Designing a minibinder against a plasmid maintenance system killer protein

How do you cover a surface where greasy side chains sit right beside charged ones? That was the problem on this plasmid maintenance system killer protein from Bacteroidota, whose site mixed leucine, proline and phenylalanine with several aspartates. Burying hydrocarbon generally pays, while stripping water from a carboxylate costs energy.

Target sequence: MIVSFKHKGLQEYWERGIASKLPADQRNKIRLVLDTLHDVNFLPQDLLPFKNWRVHQLSGNYEGYWSVTVKENWRIIFRFENGNILNLNFLDYH

Starting 92-residue binder: SREELLGRIQRLAIRLIFAIGRASLKFGLPPESPFGQMFEVANKYLGGEDVIIKDVIKAARDVRRAPQPPSPEFERVDELADQLIAALERAQ

Structure prediction before any mutation:
């Protein structure tokens, strides 16, 4: 289940339905990703059906994070521990 | 509201994809089975591909009619398929 956020726009959207800090053209995809992540039990297995999400683990400064592609270079990244989605962030990754 | 109905359909489709995937890991479901077809149709629907609502309903009905051993996994699949059909019929 979703537990915590680094990105205030994602948090505001998830908890309160306020999408003003999210790009308008990405809001539907962000909702789909968050709804999906809330029900994840096993990674990467549960997300493999969503091939265009390109689910994978990160390395370097984001060691221990997972990444999902929203659109182009925009990613939702998070940690996954015991069925919990932590430190959700939304960023432009080059 | 229609927004609430569409949101419910999305969540049901996600949960159905997960339930089928978990059943497949345990029982080895072929991609050509009603479960494999439902998995593909639901994934296309969620991806925003051009999928007709009646085809999603048909795939879900085929899942409910498919023979399967009694299990919590298949009971969950059947429950979610039933709920998805009802929600999709309301959206037509």
């Amino acid at each position: 289940m979703i537990v915590s956020f680094k990105h205030k726009g994602l948090q505001e959207y998830w908890e309160r339905g306020i999408a003003s800090k999210l790009p308008a053209d990405q809001r539907n995809k962000i909702r789909l990703v968050l709804d999906t992540l809330h029900d994840v039990n096993f990674l990467p297995q549960d997300l493999l059906p969503f091939k265009n999400w390109r689910v994978h683990q990160l390395s370097g400064n984001y060691e221990g994070y997972w990444s999902v592609t929203v659109k182009e270079n925009w990613r939702i990244i998070f940690r996954f521990e015991n069925g919990n989605i932590l430190n959700l962030n939304f960023l432009d990754y080059h | 509201s229609r927004e609430e109905l569409l949101g419910r359909i999305q969540r049901l489709a996600i949960r159905l994809i997960f339930a089928i995937g978990r059943a497949s890991l345990k029982f080895g479901l072929p991609p050509e089975s009603p479960f494999g077809q439902m998995f593909e149709v639901a994934n296309k629907y969620l991806g925003g591909e051009d999928v007709i609502i009646k085809d999603v309903i048909k795939a879900a009905r085929d899942v409910r009619r498919a023979p399967q051993p009694p299990s919590p996994e298949f009971e969950r699949v059947d429950e979610l398929a039933d709920q998805l059909i009802a929600a999709l019929e309301r959206a037509q």

All the structures and binding effects here were predicted by computer, and none was measured.

At the start, binder helix 1 supplied most of the interface through Gln10, Ile14, Arg15, Ile17, Phe18 and Arg22, while helix 2 added Phe39, Asn43 and Leu46. Every swap was made in the binder, and each trial was compared with the parent sequence, meaning the best design up to that point.

1. Arg15 to Val with Phe18 to Tyr was predicted to be strongly deleterious. Arg15 had formed a salt bridge with target Asp39, and Phe18 had rested against target Thr36, Asp39, Val40 and Asp46. The variant could not be placed reliably. Losing the charge pair was a plausible cause, though the added hydroxyl may also have mattered.

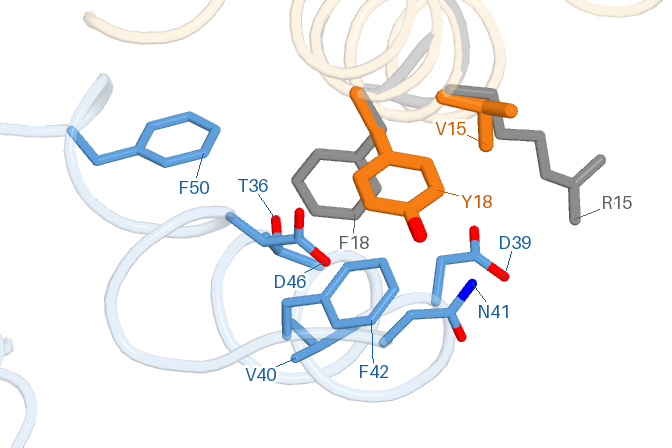
Arg15 to Val and Phe18 to Tyr overlaid on the parent pose near target Asp39 and Asp46, with old side chains gray, new ones orange and target residues blue. Each close-up shows one of several predicted models, with close polar atoms joined by dashes; the text follows the consensus of the predictions, so the two can differ.

2. Phe18 to Ile with Leu46 to Ile gave stronger predicted binding, and both entered the parent sequence. Ile18 kept only target Asp46 of the ring's partners, while Ile46 touched target Leu32 as well as Phe50. Binder Leu25 reached target Gln45, but Arg22 left target Asn41 and Asn43 lost its hydrogen bond to the target Pro49 backbone. The helices may have settled better, though neither swap could be credited alone.

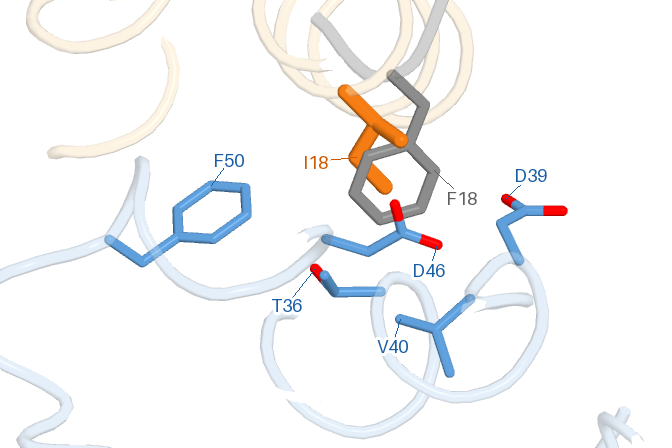
Phe18 to Ile among target Thr36, Asp39, Val40 and Asp46.

3. Ile18 to Val with Arg22 to Gln was expected to reduce affinity sharply. Both old residues had met target Asp46, the arginine through a salt bridge, and no dependable pose emerged afterward. Shortening one and neutralizing the other probably left that aspartate poorly matched.

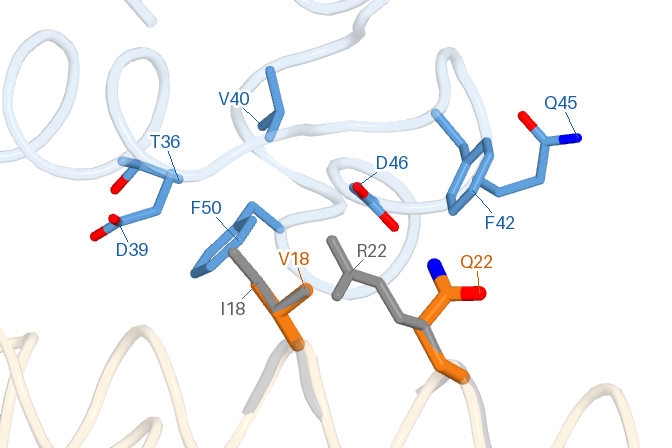
Ile18 to Val and Arg22 to Gln overlaid on the parent pose near target Phe42 and Asp46.

4. Gly21 to Asn with Ile46 to Leu was predicted to be beneficial, and both were carried forward. Where glycine had made no lasting contact from helix 1, Asn21 hydrogen-bonded to the target Gln45 backbone and lay against target Pro49. The restored Leu46 touched only target Leu32, and binder Leu25 left Gln45. The new hydrogen bond was an appealing explanation, but it was not tested separately.

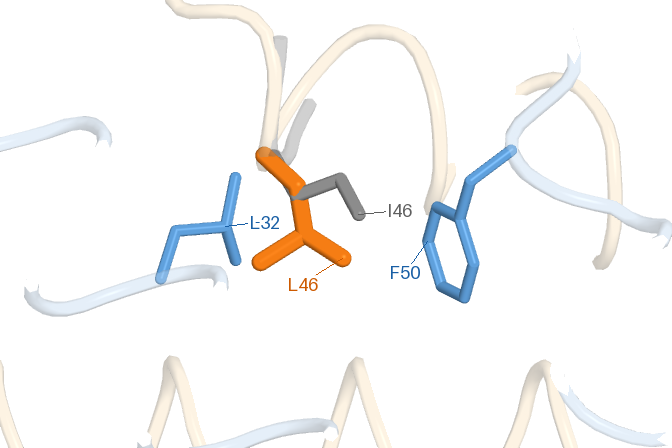
Ile46 to Leu beside target Leu32 and Phe50.

5. Gln10 to Tyr made predicted binding much weaker. Tyrosine still touched target Leu32 but lost glutamine's hydrogen bond to target Asp35, and binder Ile18 slipped off target Asp46. The flexible amide apparently served its greasy and acidic neighbors together in a way the rigid ring could not.

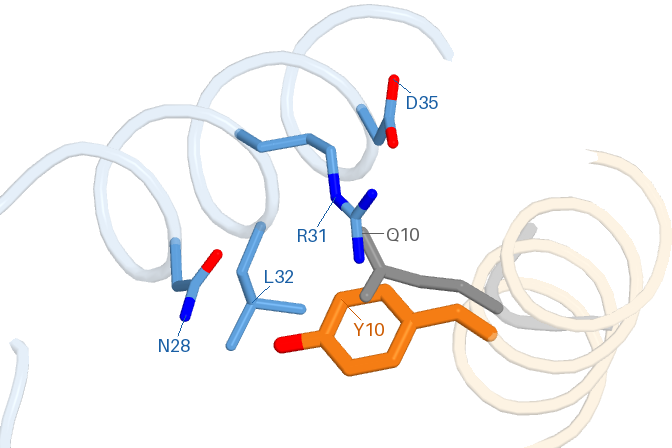
Gln10 to Tyr near target Arg31, Leu32 and Asp35.

6. For Arg15 to His with Ile18 to Asn, the predicted effect was strongly negative. The old side chains had engaged target Asp39 and Asp46 respectively, whereas the variant had no trustworthy placement. Histidine is mostly uncharged at neutral pH and asparagine offers little nonpolar surface, so either could have been responsible.

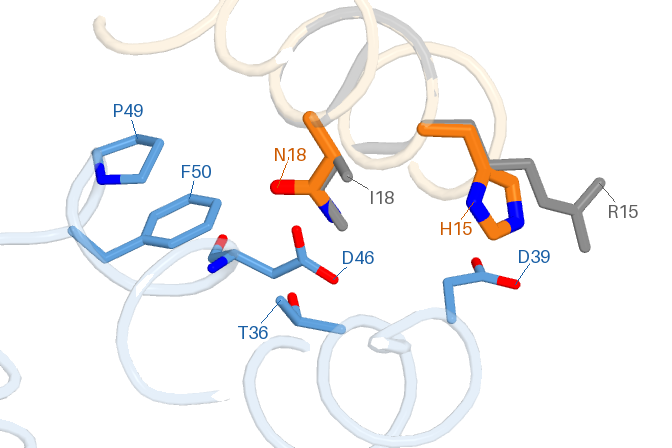
Arg15 to His and Ile18 to Asn overlaid on the parent pose near target Asp39 and Asp46.

7. Asn21 to Trp with Phe39 to His was predicted to be damaging. Trp21 retained the hydrogen bond to the target Gln45 backbone and the contact with Pro49, and added target Leu48. His39 touched target Pro49 as phenylalanine had. The contacts did not explain the decline.

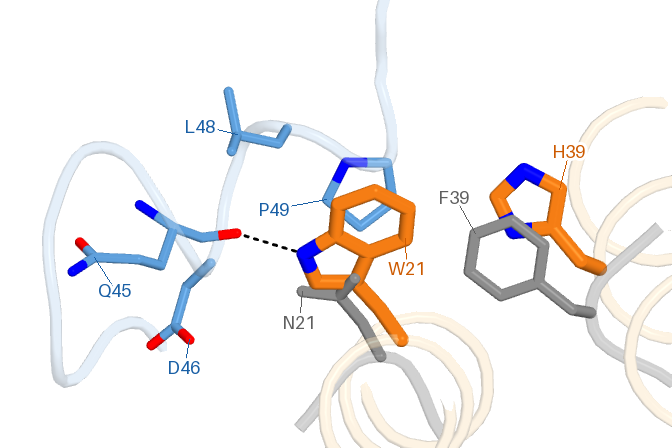
Asn21 to Trp and Phe39 to His around target Gln45, Leu48 and Pro49.

8. Arg15 to His with Asn21 to Arg was expected to reduce affinity greatly. The swaps replaced the partners of target Asp39 and the Gln45 backbone, and the resulting complex was too uncertain to read. An arginine farther along the helix seemingly could not stand in for Arg15.

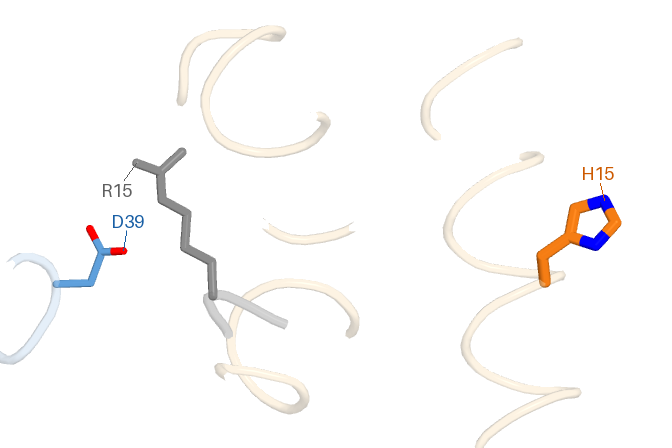
Arg15 to His overlaid on the parent pose beside target Asp39.

9. With Arg11 to Gly and Leu46 to Phe, predicted binding was far weaker. Glycine removed a positive charge near target Arg31, but also a contact with target Asp35. Phe46 reached target Phe50 as well as Leu32, and binder Arg22 gained contacts with target Asp39 and Asn41, while Ile18 lost target Asp46. Glycine may have loosened helix 1, or the larger ring may have shifted the binder.

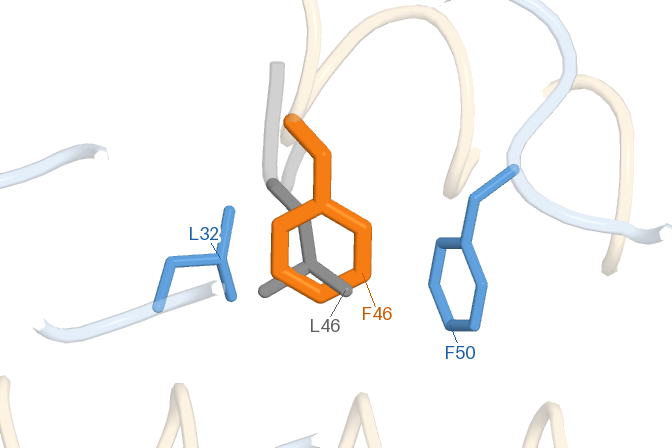
Leu46 to Phe near target Leu32 and Phe50, with the old binder overlaid on the new pose.

10. Arg22 to Ala with Leu46 to Tyr was predicted to be highly deleterious. Alanine gave up a hydrogen bond to target Asn41 and the salt bridge to target Asp46. Tyr46 left target Leu32 for Phe50 and hydrogen-bonded to target Asn52 and Trp53. Helix 1 gained some packing but lost contacts with target Asp35 and Asp39, suggesting a shift away from the acidic residues.

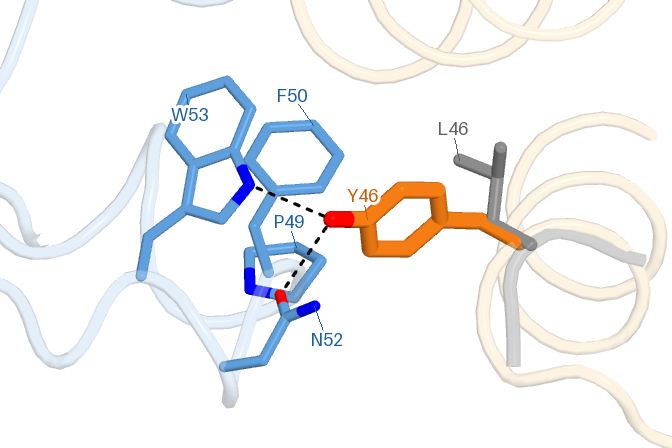
Leu46 to Tyr near target Phe50, Asn52 and Trp53, with the old binder overlaid on the new pose.

11. Arg22 to Met had a large negative predicted effect. Methionine leaned on target Phe42 but replaced neither the hydrogen bond to target Asn41 nor the salt bridge to target Asp46. This single swap suggested that the position needed arginine's charged tip as well as its length.

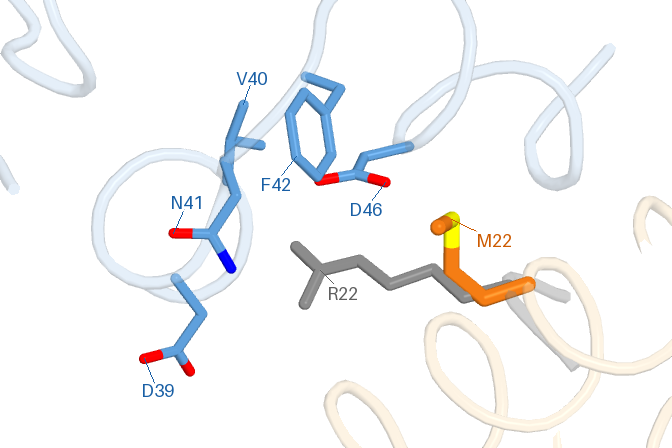
Arg22 to Met among target Asn41, Phe42 and Asp46.

12. Asn43 to Leu was expected to enhance affinity greatly, and it joined the parent sequence. Asparagine had only grazed target Pro49 and Phe50, whereas leucine nestled against both, and binder Arg22 picked up target Phe42. Covering those nonpolar loop residues with hydrocarbon instead of an amide probably explained the gain.

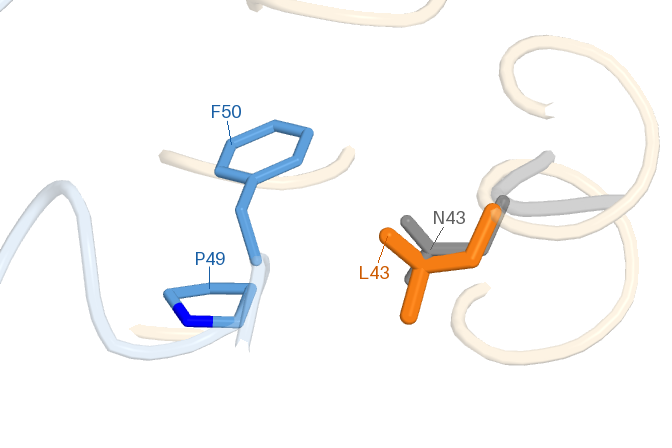
Asn43 to Leu beside target Pro49 and Phe50.

13. Phe39 to Ile was predicted to be advantageous and was kept. The ring had rested on target Pro49, which isoleucine scarcely reached, and binder Leu43 also lost contact with that proline. The contacts therefore offered no clear reason for the improvement.

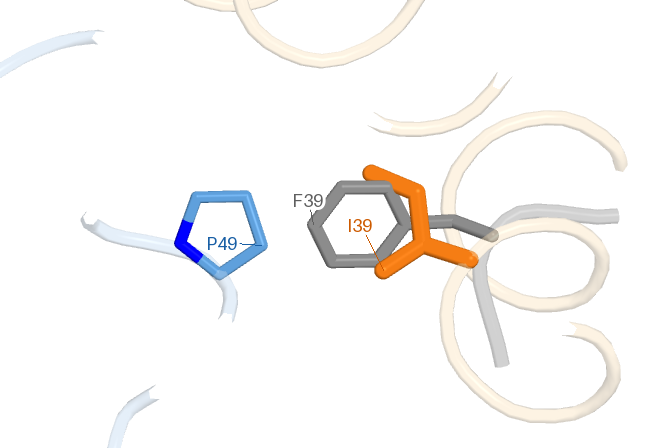
Phe39 to Ile near target Pro49.

14. Leu46 to Asp left predicted binding much weaker. The new aspartate traded target Leu32 for a salt bridge with target Lys29 and a hydrogen bond and packing with target Trp53. Despite some gains elsewhere, binder Gln10 and Ile14 lost target Asp35, and Arg15 lay less closely against target Asp39. As with tyrosine here, new polar partners may have drawn the binder out of position.

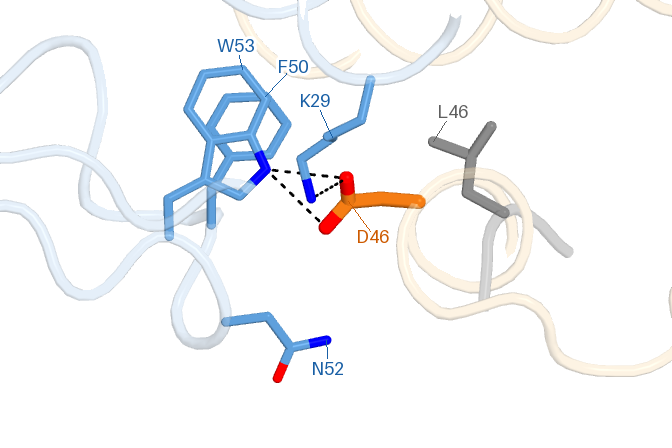
Leu46 to Asp near target Lys29 and Trp53, with the old binder overlaid on the new pose.

15. Arg15 to His, on its own, was predicted to be severely damaging. Histidine still touched target Asp39, but a hydrogen bond replaced the salt bridge. Binder Ile18 lost that same aspartate, and Arg22 lost target Phe42. Arginine's charge and reach seemed to matter, consistent with trials 1, 6 and 8.

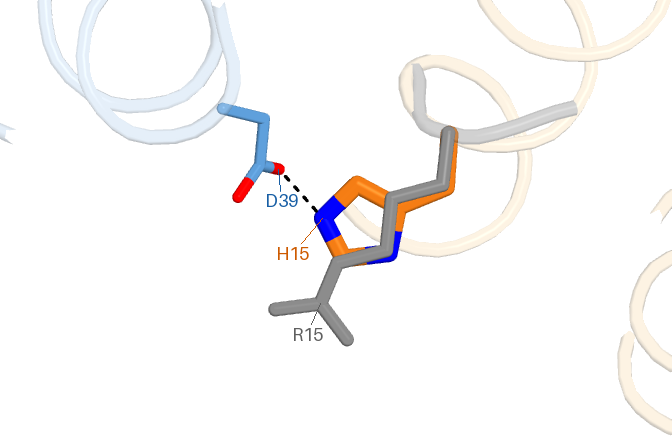
Arg15 to His beside target Asp39.

16. Ile18 to Val with Asn21 to Asp had a strongly negative predicted effect. Ile18 had covered target Asp39 and Asp46, and Asn21 had bonded to the target Gln45 backbone, but the variant found no convincing pose. Valine has less reach, and aspartate lacks the amide's hydrogen bond donor and brings negative charge to an acidic area, so both were suspects.

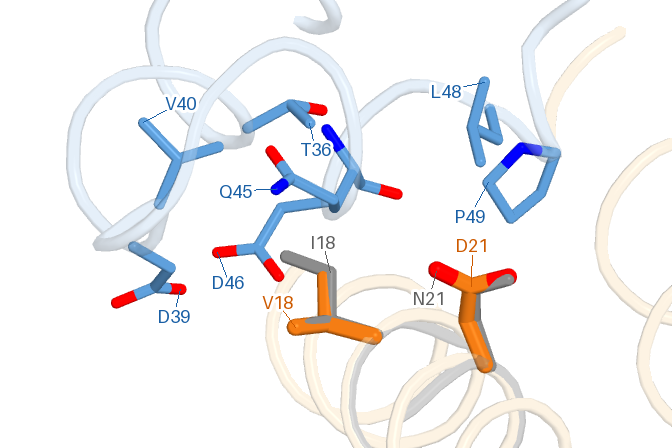
Ile18 to Val and Asn21 to Asp overlaid on the parent pose near target Asp39, Gln45 and Asp46.

The best design came from trial 13 and carried Phe18 to Ile, Gly21 to Asn, Phe39 to Ile and Asn43 to Leu. Its interface was modelled with confidence, and its predicted binding was much stronger than that of the start.

Final sequence: SREELLGRIQRLAIRLIIAINRASLKFGLPPESPFGQMIEVALKYLGGEDVIIKDVIKAARDVRRAPQPPSPEFERVDELADQLIAALERAQ

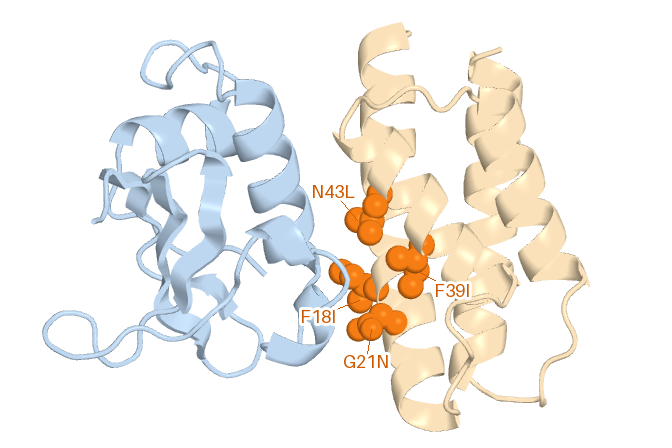
The final complex, with the target pale blue, the binder pale orange and side chains that differ from the start as orange spheres.

The predictions favored a binder whose first helix answered the target's aspartates: Gln10 hydrogen-bonding to target Asp35, and Arg15 and Arg22 forming salt bridges with target Asp39 and Asp46. Between them, Ile18 lay across the latter two acids, and the neutral amide of Asn21 met the target Gln45 backbone, with Leu25 alongside. Ile14 covered target Leu32, Asp35 and Thr36, and Ile17 covered target Pro49 and Phe50, though neither was varied.

On helix 2, the predictions favored medium-sized aliphatic side chains, with Leu43 on target Phe50, Leu46 on target Leu32 and Ile39 at the edge. They argued against taking the charge from binder position 15 or 22, or putting tyrosine at 10 or aspartate at 46. Less certainly, because these came only in paired swaps, they disfavored glycine at 11, valine or asparagine at 18, bulky or charged residues at 21 and aromatic rings at 46.